A binder for this site on a bacterial polymerase beta nucleotidyltransferase domain-containing protein had to match a chemically mixed surface. Prolines and leucines lay beside histidine, arginine and glutamate, so covering the nonpolar patches risked stripping water from polar groups without giving them a new partner.

Target sequence: MTSTIPTQAPQRFGLPEAAIGAIQLVMAAHPEVERAILYGSRAIGRQRPASDIDLTLIGAAITPGTMARIEAELDDLLLPWMIDLSRLADLSHPPLREHIERVGVVLYGREPSPAGTP

Starting antibody Fv: VH: QVQLVQSGGEVKKPGASVKVSCKASGYTSDDAAYSWVRQAPGQGLEWMGWIDTYLDETNYEQKFQGRVTMTTDTSTGTAYMELRSLTSDDTAVYYCARVDYYSTSDHNTYGMDVWGQGTTVTVSS VL: DIQLTQSPDSLAVSLGERATINCKSSQSVYGPLLKTNQLAWYQQKPGQPPKLLIYWASNRASGVPDRFSGSGSGTDFTLTISSLQAEDVAVYYCQQFLKSPYTFGGGTKVDIK

Folding the sequences together gives this model.
């Protein structure tokens, strides 16, 4: 029997898969974005239905123009949640960085080639 | 420019409490982390804990857990550290330090590590 | 808790010469998710609060002279003063930010020989 019985996967982070996918597609359209890290209440499973989506972006080539374009594209998704978007390089205070390091989840990431070289 | 001004020095008896204030001025945002660090005479720096107004969280070093309370008053831009059940081992200079959520474009970047001038607390019988 | 051990406890260096201060952590202060060494260096002169010199192991804070540099990764870090000046007489501390409590090293006193 091949089956894994299809189960409805729990919503990840309290979000529909369609919402996660839409956010991932926005990130994928911007090659400067190497990773997008989800943190905050949704990352630890303590979200309320209206909780914000806390995201920080990693990528050395991300500019303020990149951030503004991504913000606009996320807004155009018309999601019912606020997306609190930042660039990791702009987040300076240690408790927030520790929180992200402790609970952060990679929501989007570009993988290196499986061949193993940059 | 930006600065932190702490309350004046205090002399306390064992068993008393002290509440040190740290008033921020010149900042454009209320979102920050405040760290409290103390330094006993002739000793190194000792981390006591932090309060983060963005995360709305506190974290205390284990030895102070149960004796310390860190708070902020965003309407006045003031952070507070209260240390209870004082002993002579608590005699030290107490510093606050603030890290803003954002850096400004006129300063390089990673959150001005601005320190208060220090508050001397002396605990004597 | 992450302990930081500084060496030496003190050193004396002639004006214009290189001073080297080491900081070793009991466990890595490299954050694997954010890929950053969460270590800072501070200068403290007598009667003054500490002043940030270096953050993330190697980044010089604003207004810090370029004779100050930081290097290292993981568990082993170095602060270097390439040409010691009279105003550099101070105690230097490392501090880690990977995991609360944000512990300090024991300090290194730098004097003019």
């Amino acid at each position: 029997m091949t089956s894994t019985i299809p189960t409805q996967a729990p919503q990840r982070f309290g979000l529909p898969e369609a919402a996660i996918g839409a956010i991932q597609l926005v990130m994928a359209a911007h090659p400067e974005v190497e990773r997008a890290i989800l943190y905050g209440s949704r990352a630890i499973g303590r979200q309320r239905p209206a909780s914000d989506i806390d995201l920080t972006l990693i990528g050395a080539a991300i500019t303020p123009g990149t951030m503004a374009r991504i913000e606009a594209e996320l807004d155009d998704l018309l999601l019912p949640w606020m997306i609190d978007l930042s660039r990791l390089a702009d987040l300076s205070h240690p408790p927030l960085r520790e929180h992200i390091e402790r609970v952060g989840v990679v929501l989007y990431g570009r993988e290196p080639s499986p061949a193993g070289t940059p | 420019q930006v600065q932190l001004v702490q309350s004046g020095g205090e002399v306390k008896k064992p068993g008393a409490s002290v509440k040190v204030s740290c008033k921020a001025s010149g900042y454009t945002s209320d979102d920050a982390a405040y760290s409290w660090v103390r330094q006993a005479p002739g000793q190194g720096l000792e981390w006591m804990g932090w309060i983060d107004t963005y995360l709305d969280e506190t974290n205390y070093e284990q030895k102070f857990q149960g004796r310390v309370t860190m708070t902020t008053d965003t309407s006045t831009g003031t952070a507070y550290m209260e240390l209870r059940s004082l002993t002579s081992d608590d005699t030290a200079v107490y510093y606050c330090a603030r890290v803003d959520y954002y850096s400004t474009s006129d300063h390089n970047t990673y959150g001005m590590d601005v320190w208060g001038q220090g508050t001397t607390v002396t605990v004597s019988s | 808790d992450i302990q930081l051990t500084q060496s030496p406890d003190s050193l004396a260096v002639s004006l214009g010469e290189r001073a080297t201060i080491n900081c070793k952590s009991s466990q890595s202060v490299y954050g694997p998710l954010l890929k950053t060494n969460q270590l800072a260096w501070y200068q403290q002169k007598p009667g003054q609060p500490p002043k940030l010199l270096i953050y993330w192991a190697s980044n010089r804070a604003s207004g810090v002279p370029d004779r100050f540099s930081g290097s290292g990764s993981g568990t082993d870090f170095t602060l270097t003063i390439s040409s010691l000046q009279a105003e550099d007489v101070a105690v230097y501390y490392c501090q880690q930010f990977l995991k609360s409590p944000y512990t300090f090293g024991g300090g290194t006193k730098v004097d003019i020989k």

All structures and binding effects described here were computed, and none was measured. Residues are numbered sequentially along each chain; those marked heavy or light belong to the antibody, and all others to the target.

The first mutant was light L33Y+S100A. In CDR-L1, light L33 had rested against target I37, E101 and G104, with backbone hydrogen bonds to R35 and E101, while light S100 in CDR-L3 had hydrogen-bonded to E98. Computed binding fell far below that of the starting design. No reliable pose emerged, so the loss could not be traced to a contact or to either mutation alone.

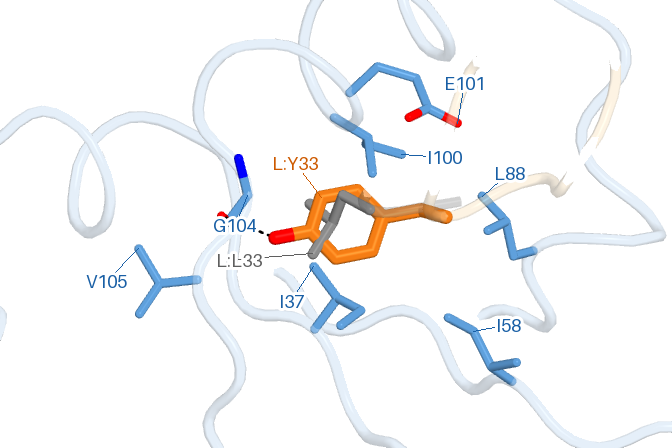
Light L33Y near target I37, E101 and G104, with the old side chain gray, the new one orange and target residues blue. The close-ups each come from a single predicted structure, whose polar contacts are dashed; only those that persist from model to model count as bonds in the text.

Heavy V99A shortened a CDR-H3 side chain that lay against target S92, H93 and P94. This mutant outperformed the starting design in silico and was carried forward. The alanine only grazed those residues, and light T36 lost its hydrogen bond to R97. The contacts did not explain the gain, although relief of crowding was possible.

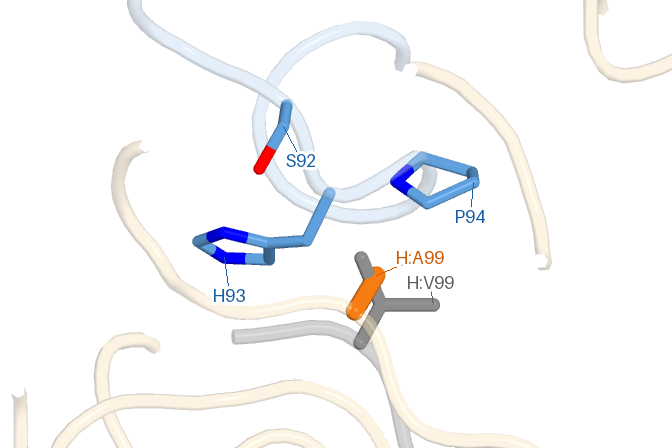
Heavy V99A beside target S92, H93 and P94.

In CDR-H2, heavy Y54N replaced a ring that leaned on target L96. It scored below the best design so far. Asparagine found no stable partner, and neighbouring heavy L55 also left L96, suggesting that this leucine was better served by a broad nonpolar cover than by a short amide.

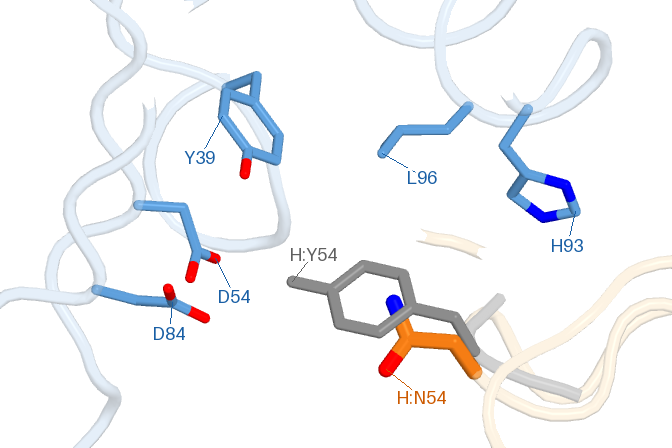
Heavy Y54N with target Y39, D84, H93 and L96.

Heavy Y102K + light G31A altered two loops. The CDR-H3 tyrosine had contacted target S86, D90 and L91, whereas the CDR-L1 glycine had scarcely reached E101. Computed binding went up, and both mutations were kept. The lysine retained only L91, and the alanine settled against E101. New backbone hydrogen bonds joined heavy Y101 to H93 and light P32 to R35, and light K35 formed a salt bridge with E34, although light L33 lost I100. Alanine may have steadied its loop, and lysine may have suited the acidic surroundings, but their contributions were not separated.

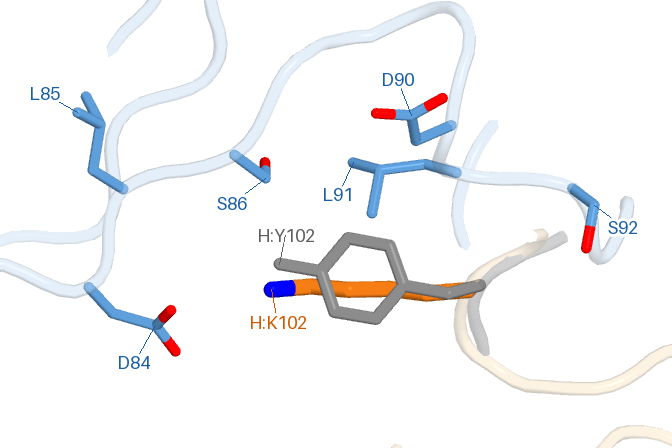
Heavy Y102K among target D84, S86, D90 and L91.

Heavy T109S removed a methyl group from a CDR-H3 residue that just brushed target S92. Computed binding was essentially unchanged, and threonine stayed. The serine made a backbone hydrogen bond to S92, which perhaps merely replaced one to water.

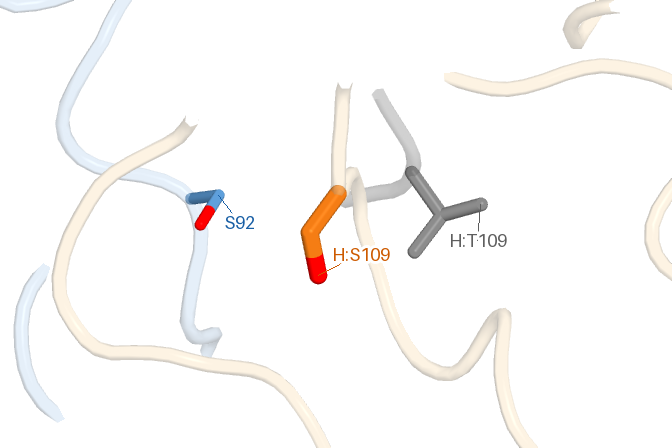
Heavy T109S beside target S92, with the old binder laid onto the new pose.

Heavy A33G deleted the CDR-H1 methyl group that sat against target H93 and P95. The mutant underperformed in silico. Glycine kept only a faint touch on H93, while heavy D52 lost P95, heavy Y54 lost L96, and heavy Y101 lost its bond to H93. A new salt bridge from heavy K102 to D84 apparently could not offset this loosening.

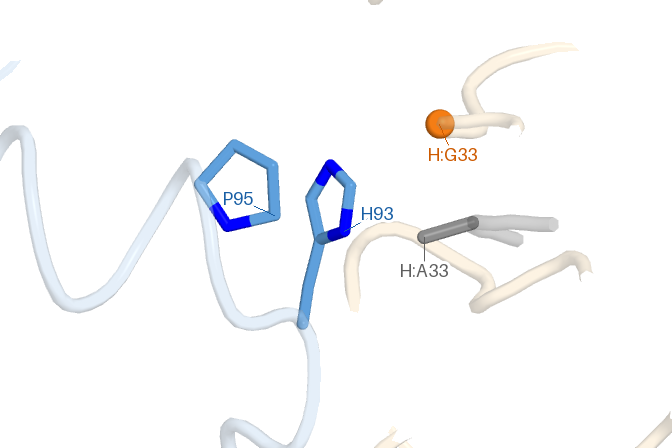
Heavy A33G with target H93 and P95.

Heavy D52S exchanged a CDR-H2 aspartate that hydrogen-bonded to target H93 and touched P95. It scored above the best design so far and took its place. Serine preserved the bond to H93, and the backbone of heavy A33 gained another, although heavy A99 and heavy Y101 lost interactions with that histidine and heavy L55 lost H99. A neutral hydroxyl probably satisfied H93 at a lower desolvation cost than a carboxylate.

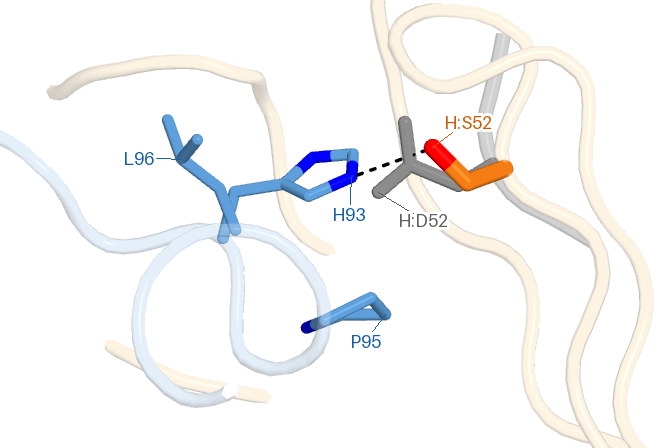
Heavy D52S near target H93, P95 and L96.

Light L34I+L98F changed two leucines. Light L34 had nestled among target L88, R97, I100 and E101, with a backbone hydrogen bond to E101; light L98 had hardly touched E98. The pair scored level with the best design so far and was not retained. Isoleucine kept the bond and all the packing except that on E101, while phenylalanine only skimmed E98 and E101. The interface seemed to tolerate the isomer and make little use of the ring.

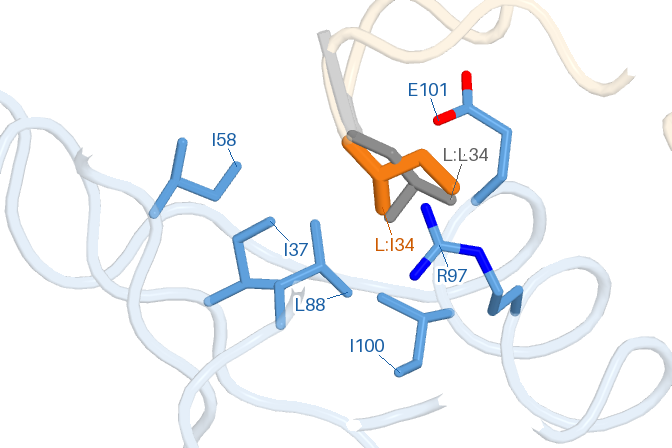
Light L34I among target L88, R97, I100 and E101.

Light L34F then placed an aromatic ring where the same leucine met target L88, R97, I100 and E101. Computed binding went down. Phenylalanine kept those partners, but light P32 and light L33 lost their backbone bonds to R35, and heavy M112 left P94. The larger side chain may have displaced CDR-L1, at a cost that new hydrogen bonds from heavy Y54 and heavy S103 did not repay.

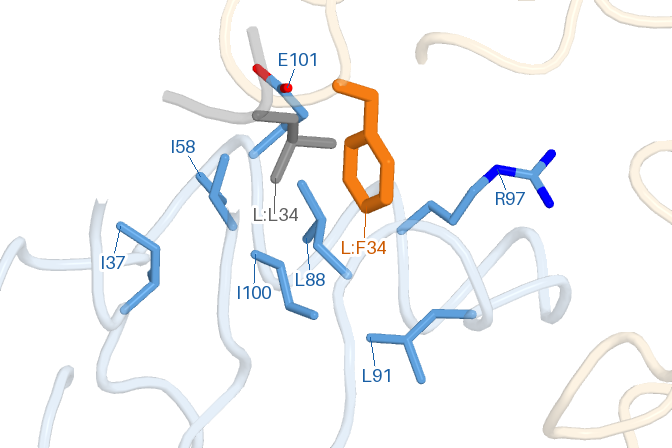
Light L34F with target I37, L88, R97, I100 and E101.

In light L33V+K35I, the leucine lying on target I37, E101 and G104 was replaced together with a lysine that paired with E34 and touched I58 and the like-charged R35. Computed binding held steady, and neither mutation was kept. Valine preserved the backbone bonds to R35 and E101 but missed G104, while isoleucine still contacted R35 and I58. Losing an attraction and a repulsion together may have roughly balanced out.

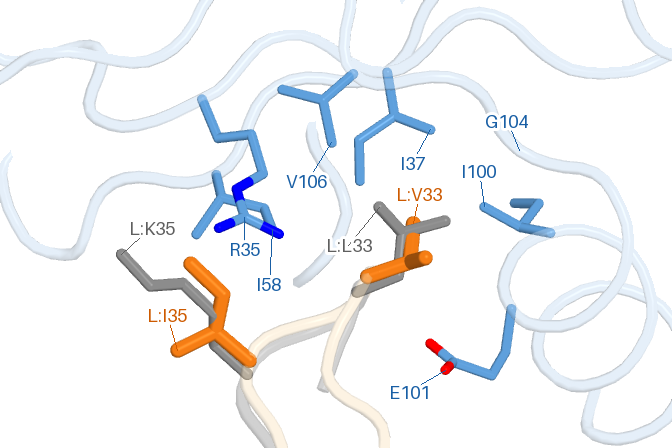
Light L33V+K35I near target R35, I37, I58, E101 and G104.

Light Y102F removed the hydroxyl from a CDR-L3 tyrosine that lay against target P94 and E98, hydrogen-bonding to the P94 backbone and to E98. The mutant matched the best design so far in silico, and tyrosine remained. Phenylalanine made neither bond but covered P94, P95 and E98, which suggested that the ring mattered more than its hydroxyl.

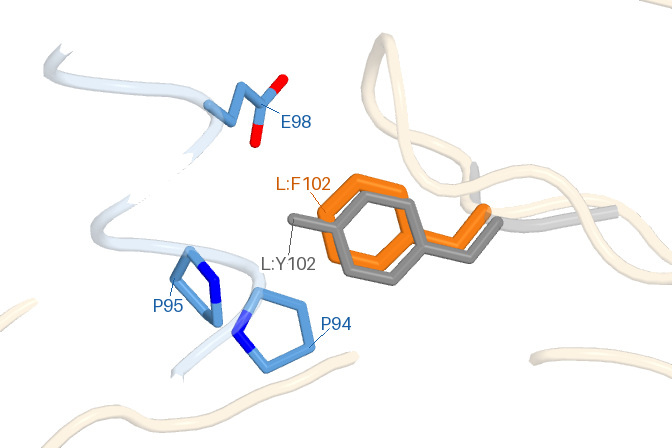
Light Y102F against target P94, P95 and E98.

Light Q38E put a charge on a CDR-L1 residue that had hydrogen-bonded to target R97. Computed binding rose, and the mutation was carried forward. The hydrogen bond became a salt bridge. Because glutamate has nearly the shape of glutamine, it probably added electrostatic attraction with little rearrangement.

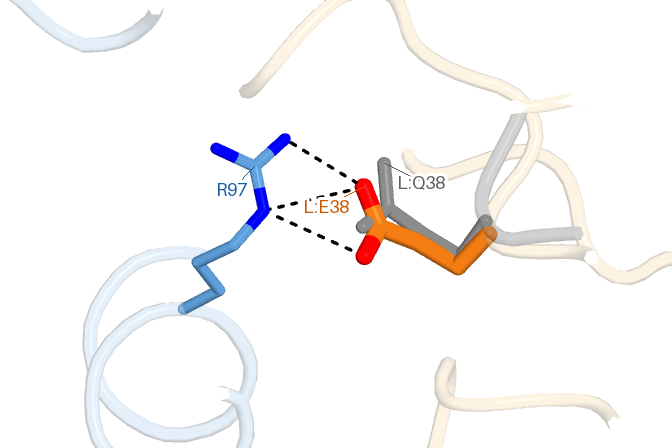
Light Q38E beside target R97.

Heavy A33L + light L33V enlarged the alanine that met target H93 and P95 and shortened the leucine on I37, E101 and G104. This combination scored below the best design so far. Heavy L33 touched H93, P94 and P95 but lacked the backbone bond to H93, and heavy L55, heavy M112 and light S100 lost interactions with L96, P94 and E98, respectively. The valine kept its predecessor's contacts and had been tolerated in another pair, so crowding by heavy L33 was the likelier cause, though it was not tested alone.

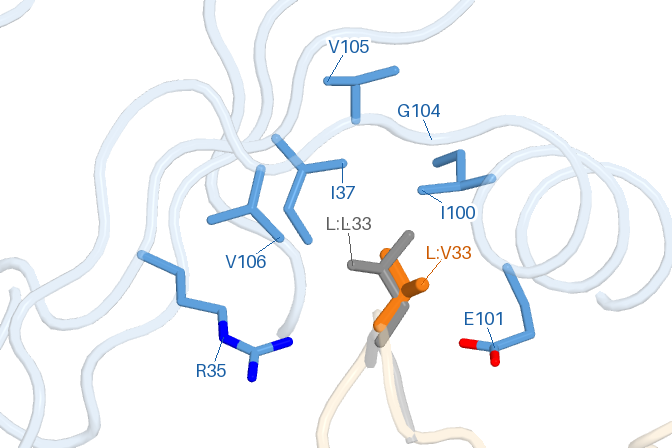
Light L33V with target R35, I37, E101 and G104.

Light Y102M substituted a flexible chain for the tyrosine that touched and hydrogen-bonded to target P94 and E98. In silico, it underperformed. Methionine reached only E98, and light S100 lost its hydrogen bonds to that glutamate. Since phenylalanine had been tolerated, a flat ring on P94 probably helped to position CDR-L3.

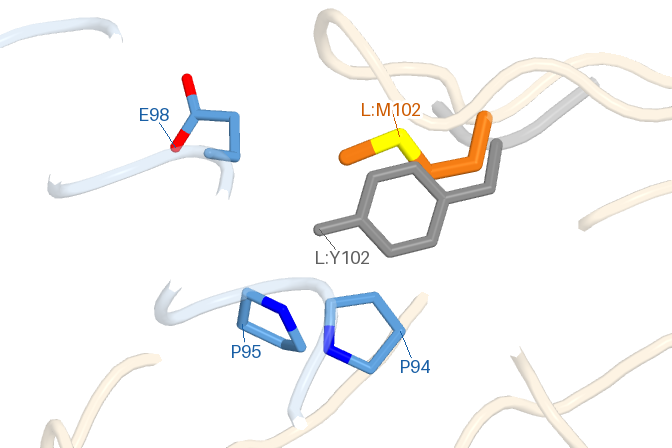
Light Y102M near target P94, P95 and E98.

Light S100E replaced the serine whose backbone and side chain both hydrogen-bonded to target E98. Computed binding dropped. The new carboxylate lay close to that of E98, and light Y102 lost its bond to P94 and its packing against E98. Repulsion between the two acids was the likely reason.

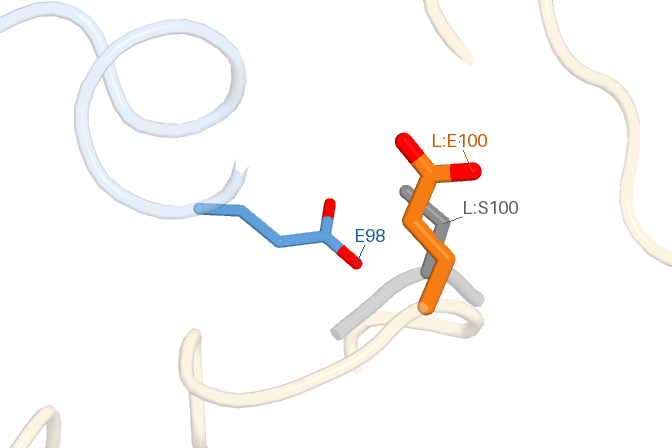
Light S100E beside target E98.

The best design overall carried heavy D52S+V99A+Y102K and light G31A+Q38E, and its predicted binding was far above that of the starting design.

Final sequence: VH: QVQLVQSGGEVKKPGASVKVSCKASGYTSDDAAYSWVRQAPGQGLEWMGWISTYLDETNYEQKFQGRVTMTTDTSTGTAYMELRSLTSDDTAVYYCARADYKSTSDHNTYGMDVWGQGTTVTVSS VL: DIQLTQSPDSLAVSLGERATINCKSSQSVYAPLLKTNELAWYQQKPGQPPKLLIYWASNRASGVPDRFSGSGSGTDFTLTISSLQAEDVAVYYCQQFLKSPYTFGGGTKVDIK

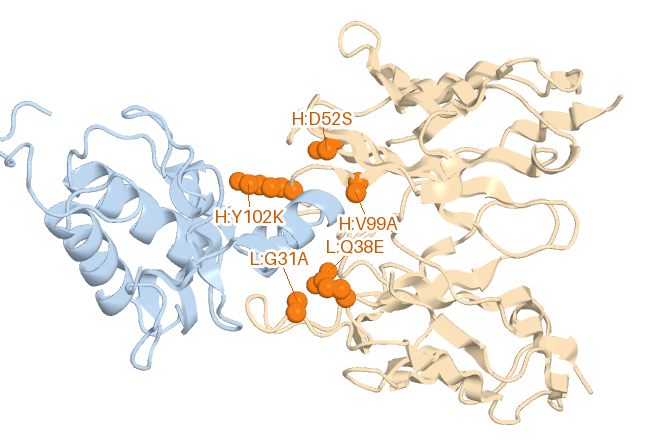
The final complex, with the target pale blue, the binder pale orange and side chains that differ from the start as orange spheres.

Taken together, the predictions favored a close but uncrowded fit around target S92 to L96. That meant alanine at heavy 33 and heavy 99, a small neutral hydrogen-bonding residue at heavy 52, tyrosine at heavy 54 over L96, and an aromatic ring at light 102 against P94. On the charged side of the site, they favored glutamate at light 38 opposite R97, serine at light 100 beside E98, and aliphatic residues at light 33 and light 34, with the CDR-L1 backbone bonded to R35 and E101. Lysine at heavy 102 and alanine at light 31 were supported only as a pair. The changes to avoid were an acid facing E98, glycine or probably a bulky residue at heavy 33, loss of the ring at heavy 54 or light 102, and an aromatic side chain at light 34 or, less certainly, light 33.